Mutating an antibody Fv against a BON domain-containing protein

The target is a BON domain-containing protein from Gammaproteobacteria: MSTQQSTREAITDGVITAKVRAALGEDSITASYDIRVETLAGIVELSGFVGTDIVRIEALHVTEHVHGVLRVQDLLDVRSCD

The starting Fv, with its heavy (H:) and light (L:) chains each numbered sequentially: VH: QVQLQESGPGLVKPSETLSLTCTVSGGSISNSNNEWGWIRQPPGKGLEWIGSIYHNGRTYYNPSLKSRVTISVDTSKNQFSLKMNSMTAADTAVYYCARDYSQITRGGGKVYLHYFDYWGQGTLVTVSS VL: QSALTQPPSVSGAPGQRVAISCTGSSANTGVGIRVHWYQQLPRTAPKLLIYGGSNRPSGVPDRFSGSQSGTSASLVITGLQPEDEADYFCQSYDSSTAATVFGTGTKVTVL

All structures and effects on binding described here come from computer prediction, and none from a laboratory measurement.

1. The first candidate carries H:I104L in CDR-H3, and its predicted affinity seems about the same as that of the starting design. The isoleucine rests against target L40, I43 and E45, all on strands. Leucine has the same size and nonpolar character, which may be why it is tolerated, but its placement is too uncertain to compare contacts. The starting design remains the baseline.

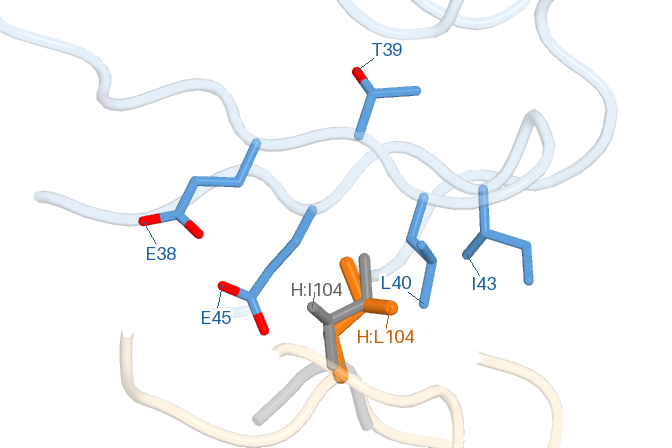
H:I104L beside target E38, T39, L40, I43 and E45, with the old side chain in gray, the new one in orange and target residues in blue. Dashes in these pictures mark polar contacts in a single prediction; the text follows the consensus of the predictions, so the two can differ.

2. In silico, H:Q103R in CDR-H3 should raise affinity for the target. Glutamine only grazes target E45 and L75, whereas arginine forms a salt bridge with the first and packs against the second. Its positive tip and long aliphatic stem plausibly suit this pairing of an acid and a nonpolar residue. Nearby, H:I104 gains packing on target T39 and a backbone hydrogen bond to target E45, and H:R106 pairs with target E38. This candidate becomes the baseline.

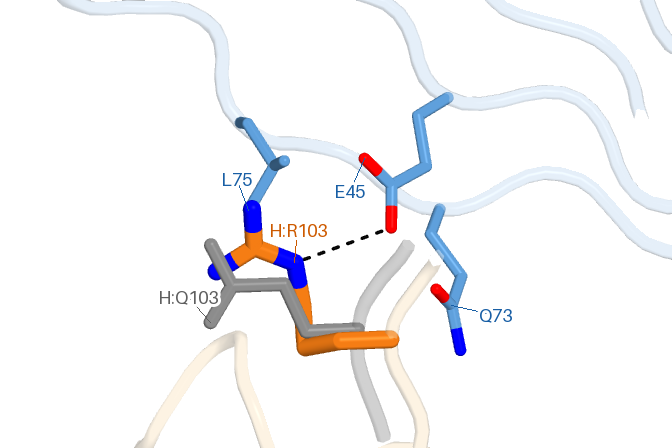
H:Q103R with target E45, Q73 and L75.

3. Carrying L:Y93E and L:A98Q in CDR-L3, the binder is expected to attach less firmly. In the baseline, L:Y93 lies against target I43 and hydrogen-bonds to the backbone of target A41, while L:A98 touches target L70 and bonds through its own backbone to target R71. Neither replacement can be placed reliably. Charged or polar side chains may be a poor match for these nonpolar contacts, but the loss cannot be assigned to either mutation alone. Both are dropped.

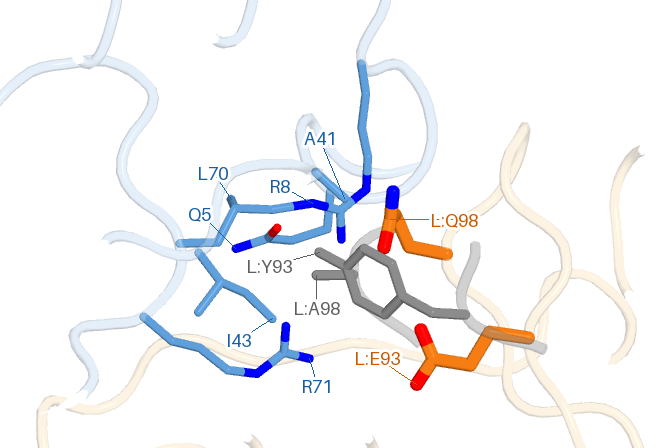
L:Y93E and L:A98Q with target Q5, R8, A41, I43, L70 and R71.

4. Predicted affinity for the H:Y54W candidate goes up. The CDR-H2 tyrosine packs against target D74 and hydrogen-bonds to its backbone, while tryptophan settles on the neighboring strand residue, target Q73. The broader ring may pack well enough to outweigh the lost hydrogen bond. H:Y54W joins the baseline.

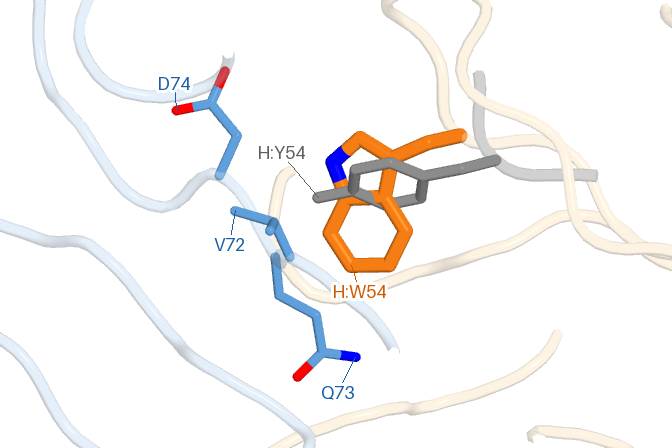
H:Y54W with target V72, Q73 and D74.

5. The next entry, H:S52D in CDR-H2, is computed to bring essentially no change from the baseline. Serine has no lasting contact with the target. Aspartate forms a salt bridge with target R71, and H:W54 adds contact with target D74. That arginine already has a partner in H:E35, so a second acid may gain too little to repay the cost of shedding its water. The serine stays.

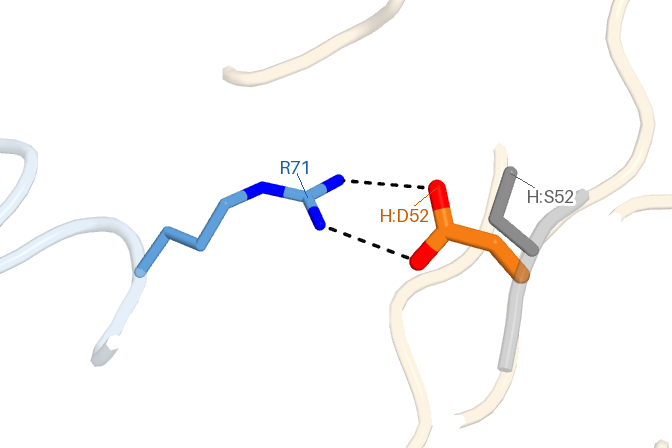
H:S52D with target R71.

6. For L:V31G in CDR-L1, the predicted verdict is neutral for binding. Valine makes no consistent contact, and glycine only brushes target L40, so removing this side chain appears to cost the interface little. The baseline is unchanged.

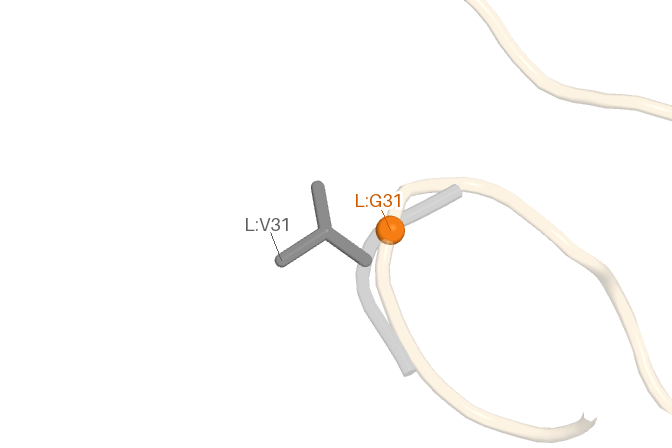
L:V31G, with no target residue near enough to be drawn.

7. With L:I33F in CDR-L1, modelled affinity seems level with the baseline. Isoleucine skims target A41, and the larger phenylalanine skims both target A41 and I43 without packing firmly. Elsewhere, H:N33 gains contact with target L75, while H:R103 loses its salt bridge to target E45. These shifts may offset one another, and the mutation is not kept.

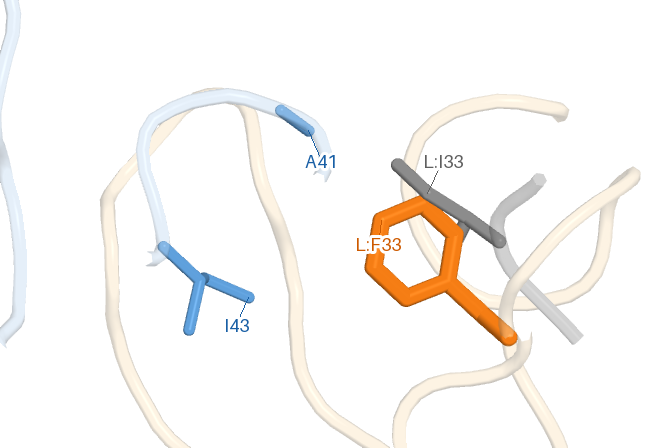
L:I33F with target A41 and I43.

8. In silico, H:K110N in CDR-H3 should lower affinity. Lysine does three jobs along one target strand: it forms a salt bridge with E38, hydrogen-bonds to the backbone of T39 and lies against L40. Asparagine manages only a hydrogen bond to target E38, probably because it lacks both the reach and the charge. The baseline keeps its lysine.

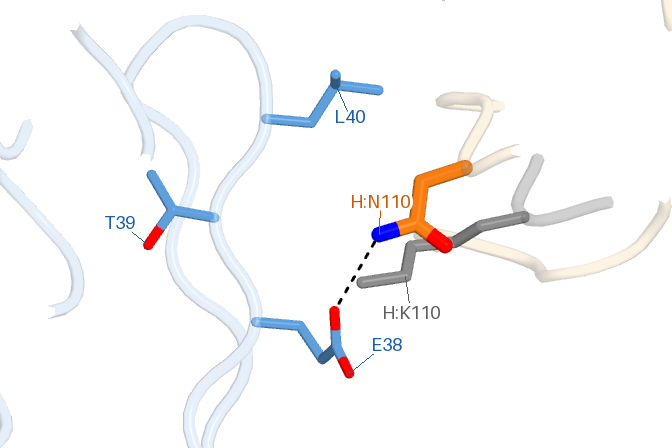
H:K110N with target E38, T39 and L40.

9. Carrying H:F116I in CDR-H3 together with L:V31G, the binder is predicted to attach more firmly. Neither phenylalanine nor isoleucine at H:116 holds a contact with the target, and L:G31 again only grazes target L40, so the contacts do not explain the gain. Since L:V31G alone is neutral on this same baseline, the benefit likely comes from H:F116I or from the combination. Both are carried forward.

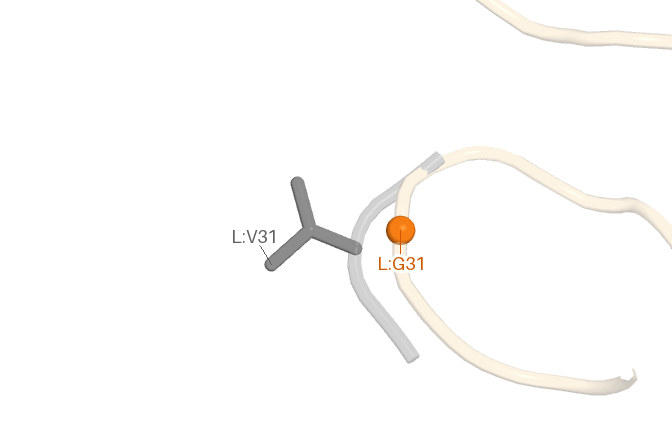
L:V31G in close-up, with no target residue within drawing range.

10. Predicted affinity for the H:E35D candidate goes down. Either acid at this CDR-H1 position forms a salt bridge with target R71, and the candidate even adds packing of H:W54 on target D74 and H:Y112 on target L40. The contacts therefore offer no clear cause, though the shorter aspartate may meet the arginine with poorer geometry. Glutamate is retained.

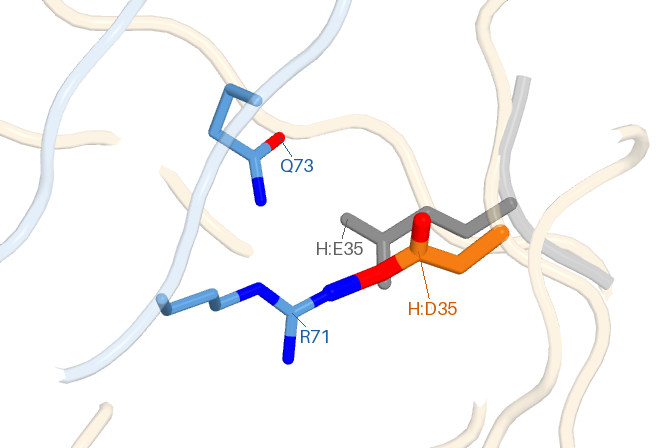
H:E35D with target R71 and Q73.

11. The entry L:Y93W, in CDR-L3, amounts to no real change from the baseline in predicted binding. Tyrosine here packs against target I43 and R71. Tryptophan keeps both, reaches target L70 and hydrogen-bonds to the backbone of target A41, while L:S95 and L:A98 gain packing on target A41 and L70, respectively. Either aromatic ring appears adequate, and extra contacts need not mean a better design. The tyrosine stays.

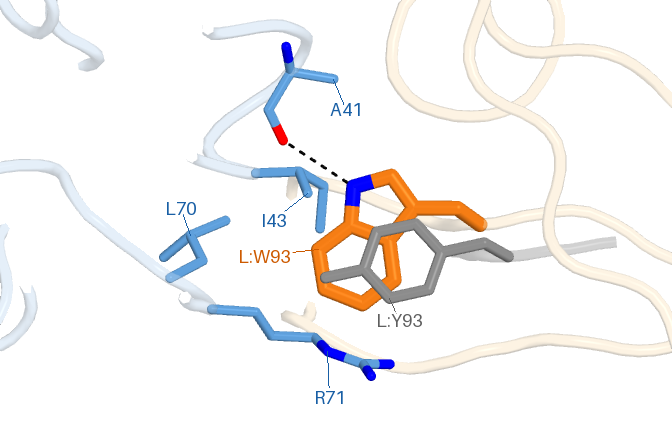
L:Y93W with target A41, I43, L70 and R71.

12. For H:N33Y in CDR-H1, the computed verdict is stabilizing for binding. Asparagine hardly reaches L75 in a target loop, whereas tyrosine packs against it, plausibly giving that leucine a better nonpolar partner. The surroundings shift too: the H:S32 backbone bonds to target Q73, H:R103 packs against target E45, and L:A98 meets target L70. Hydrogen bonds are lost from H:N56 to target D74 and from H:S102 and H:Y112 to target Q73. The trade appears favorable, and H:N33Y enters the baseline.

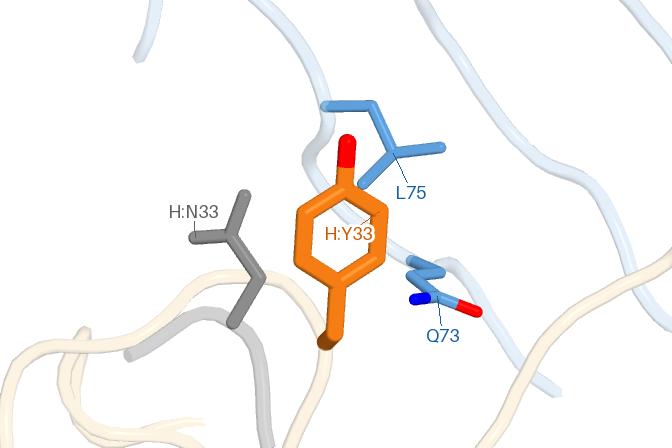
H:N33Y with target Q73 and L75, the old binder laid onto the new pose.

13. H:S52D returns on the updated baseline, and its predicted affinity now seems lower. Serine lightly touches target R71, and aspartate again forms a salt bridge with it. H:S102 regains a hydrogen bond to target Q73, but H:S32 loses its backbone bond to that residue, and packing is lost between H:R103 and target E45 and between H:I104 and target L40. The added bridge may disturb the arrangement that came with H:Y33, a reminder that a mutation's effect depends on its background. It is discarded.

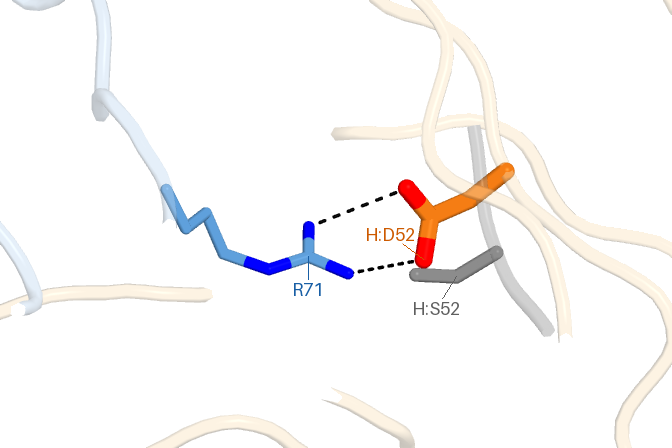
H:S52D beside target R71.

14. In silico, pairing H:S52D with H:D100E in CDR-H3 should reduce affinity. H:D52 bridges to target R71 as before, and position H:100 goes from no stable contact to a glancing one with the same arginine. The backbones of H:S32 and H:S102 lose their hydrogen bonds to target Q73, and H:R103 loses its packing on target E45. H:S52D is already unfavorable alone, and lengthening the acid at H:100 does not rescue it. Neither mutation is kept.

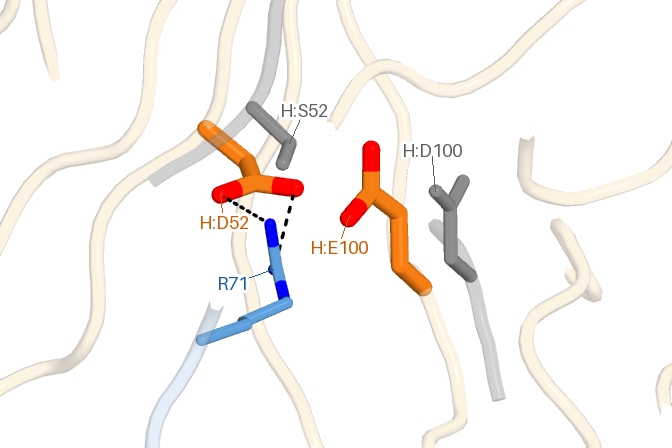
H:S52D and H:D100E with target R71.

15. Carrying H:I104V, the binder is expected to attach far less firmly. In this baseline the CDR-H3 isoleucine spans target E38, T39, L40, I43 and E45. Valine, one carbon smaller, keeps the last two and the backbone hydrogen bond to target E45, but loses the first three. H:K110 also slips off target L40, while H:R106 gains packing on target E38. Because leucine is tolerated in the starting design, the likely requirement is enough nonpolar bulk to span the patch, more than one exact shape. Isoleucine stays.

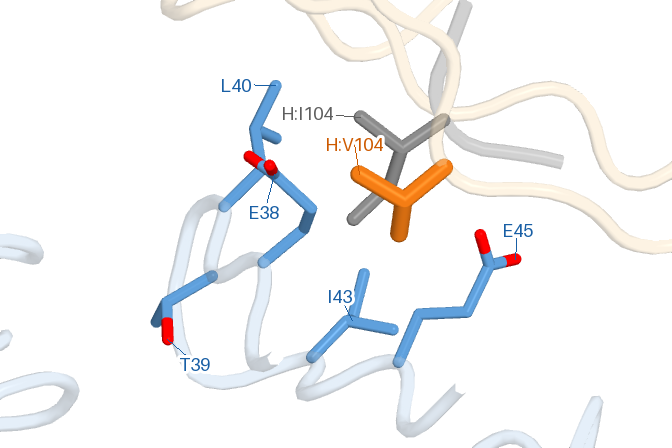
H:I104V with target E38, T39, L40, I43 and E45.

16. Predicted affinity for the H:S30N candidate stays about the same. Neither serine nor asparagine at this CDR-H1 position engages the target consistently, so the exchange of small polar residues probably has little to act on. The baseline stands.

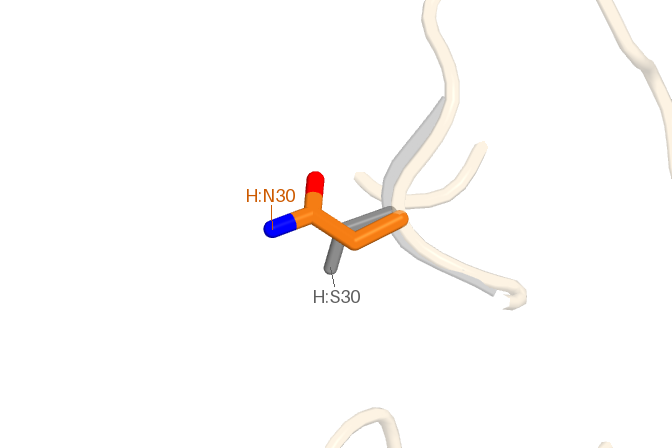
H:S30N, with no target residue close enough to show.

17. The entry H:Y33H, in CDR-H1, is modelled as binding about as well as the baseline. Histidine preserves the packing on target L75 and adds hydrogen bonds to target D77 and the backbone of target L76. H:N56 and H:S102 recover bonds to target D74 and Q73, respectively. In exchange, H:S32 loses its backbone bond to target Q73, and H:R103 loses both its packing and its salt bridge with target E45. Both rings cover the leucine, and the other changes may cancel out. Tyrosine is retained.

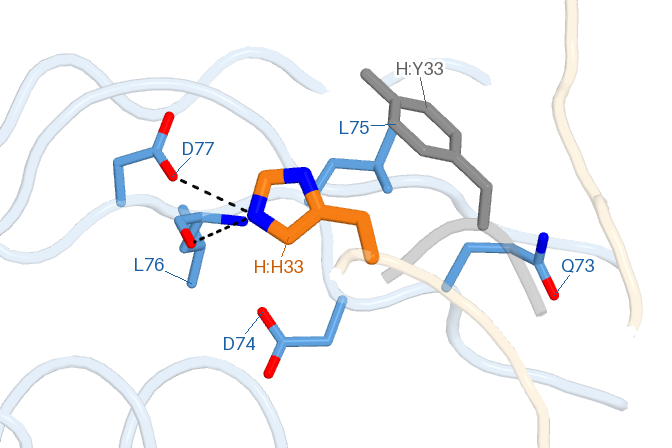
H:Y33H with target Q73, D74, L75, L76 and D77.

The best design overall is candidate 12, which carries H:N33Y, H:Y54W, H:Q103R, H:F116I and L:V31G. It is predicted to bind far better than the starting design, with moderate confidence in the modelled interface.

Its sequence is: VH: QVQLQESGPGLVKPSETLSLTCTVSGGSISNSYNEWGWIRQPPGKGLEWIGSIWHNGRTYYNPSLKSRVTISVDTSKNQFSLKMNSMTAADTAVYYCARDYSRITRGGGKVYLHYIDYWGQGTLVTVSS VL: QSALTQPPSVSGAPGQRVAISCTGSSANTGGGIRVHWYQQLPRTAPKLLIYGGSNRPSGVPDRFSGSQSGTSASLVITGLQPEDEADYFCQSYDSSTAATVFGTGTKVTVL

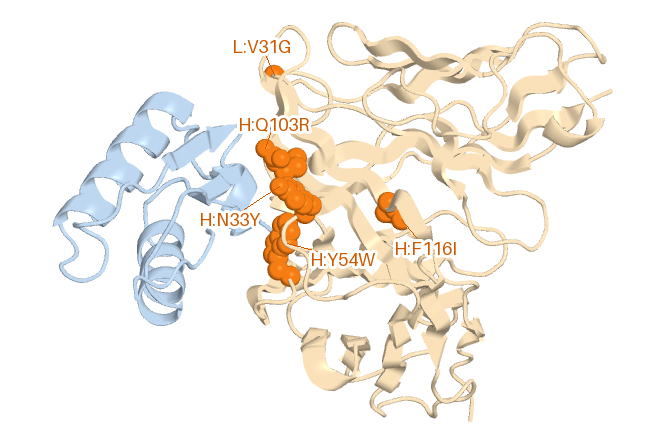
The whole final complex, with the target in pale blue, the binder in pale orange and the side chains that differ from the start as orange spheres.

The predictions favor a binder that covers the target's nonpolar residues and pairs with the charges beside them. In CDR-H3, this means a nonpolar side chain of isoleucine or leucine size at H:104, over target L40 and I43. It also means long positive side chains on either side: arginine at H:103 for target E45 and lysine at H:110 for target E38. Aromatic rings are favored around this core, with tyrosine or histidine at H:33 on target L75, tryptophan at H:54 on target Q73, and tyrosine or tryptophan at L:93 on target I43 and R71. Glutamate at H:35 is the preferred acid for target R71. The H:F116I and L:V31G pair also helps, for reasons the contacts do not reveal. The final model further has H:R58 paired with target E64, H:Y60 on target R71 and H:Y112 on target I43, though no candidate tests these positions.

The predictions disfavor shortening H:104, H:110 or H:35, and placing glutamate at L:93 together with glutamine at L:98. An extra acid at H:52 is neutral at best despite its salt bridge to target R71, so a new contact should be weighed against what the rest of the interface gives up.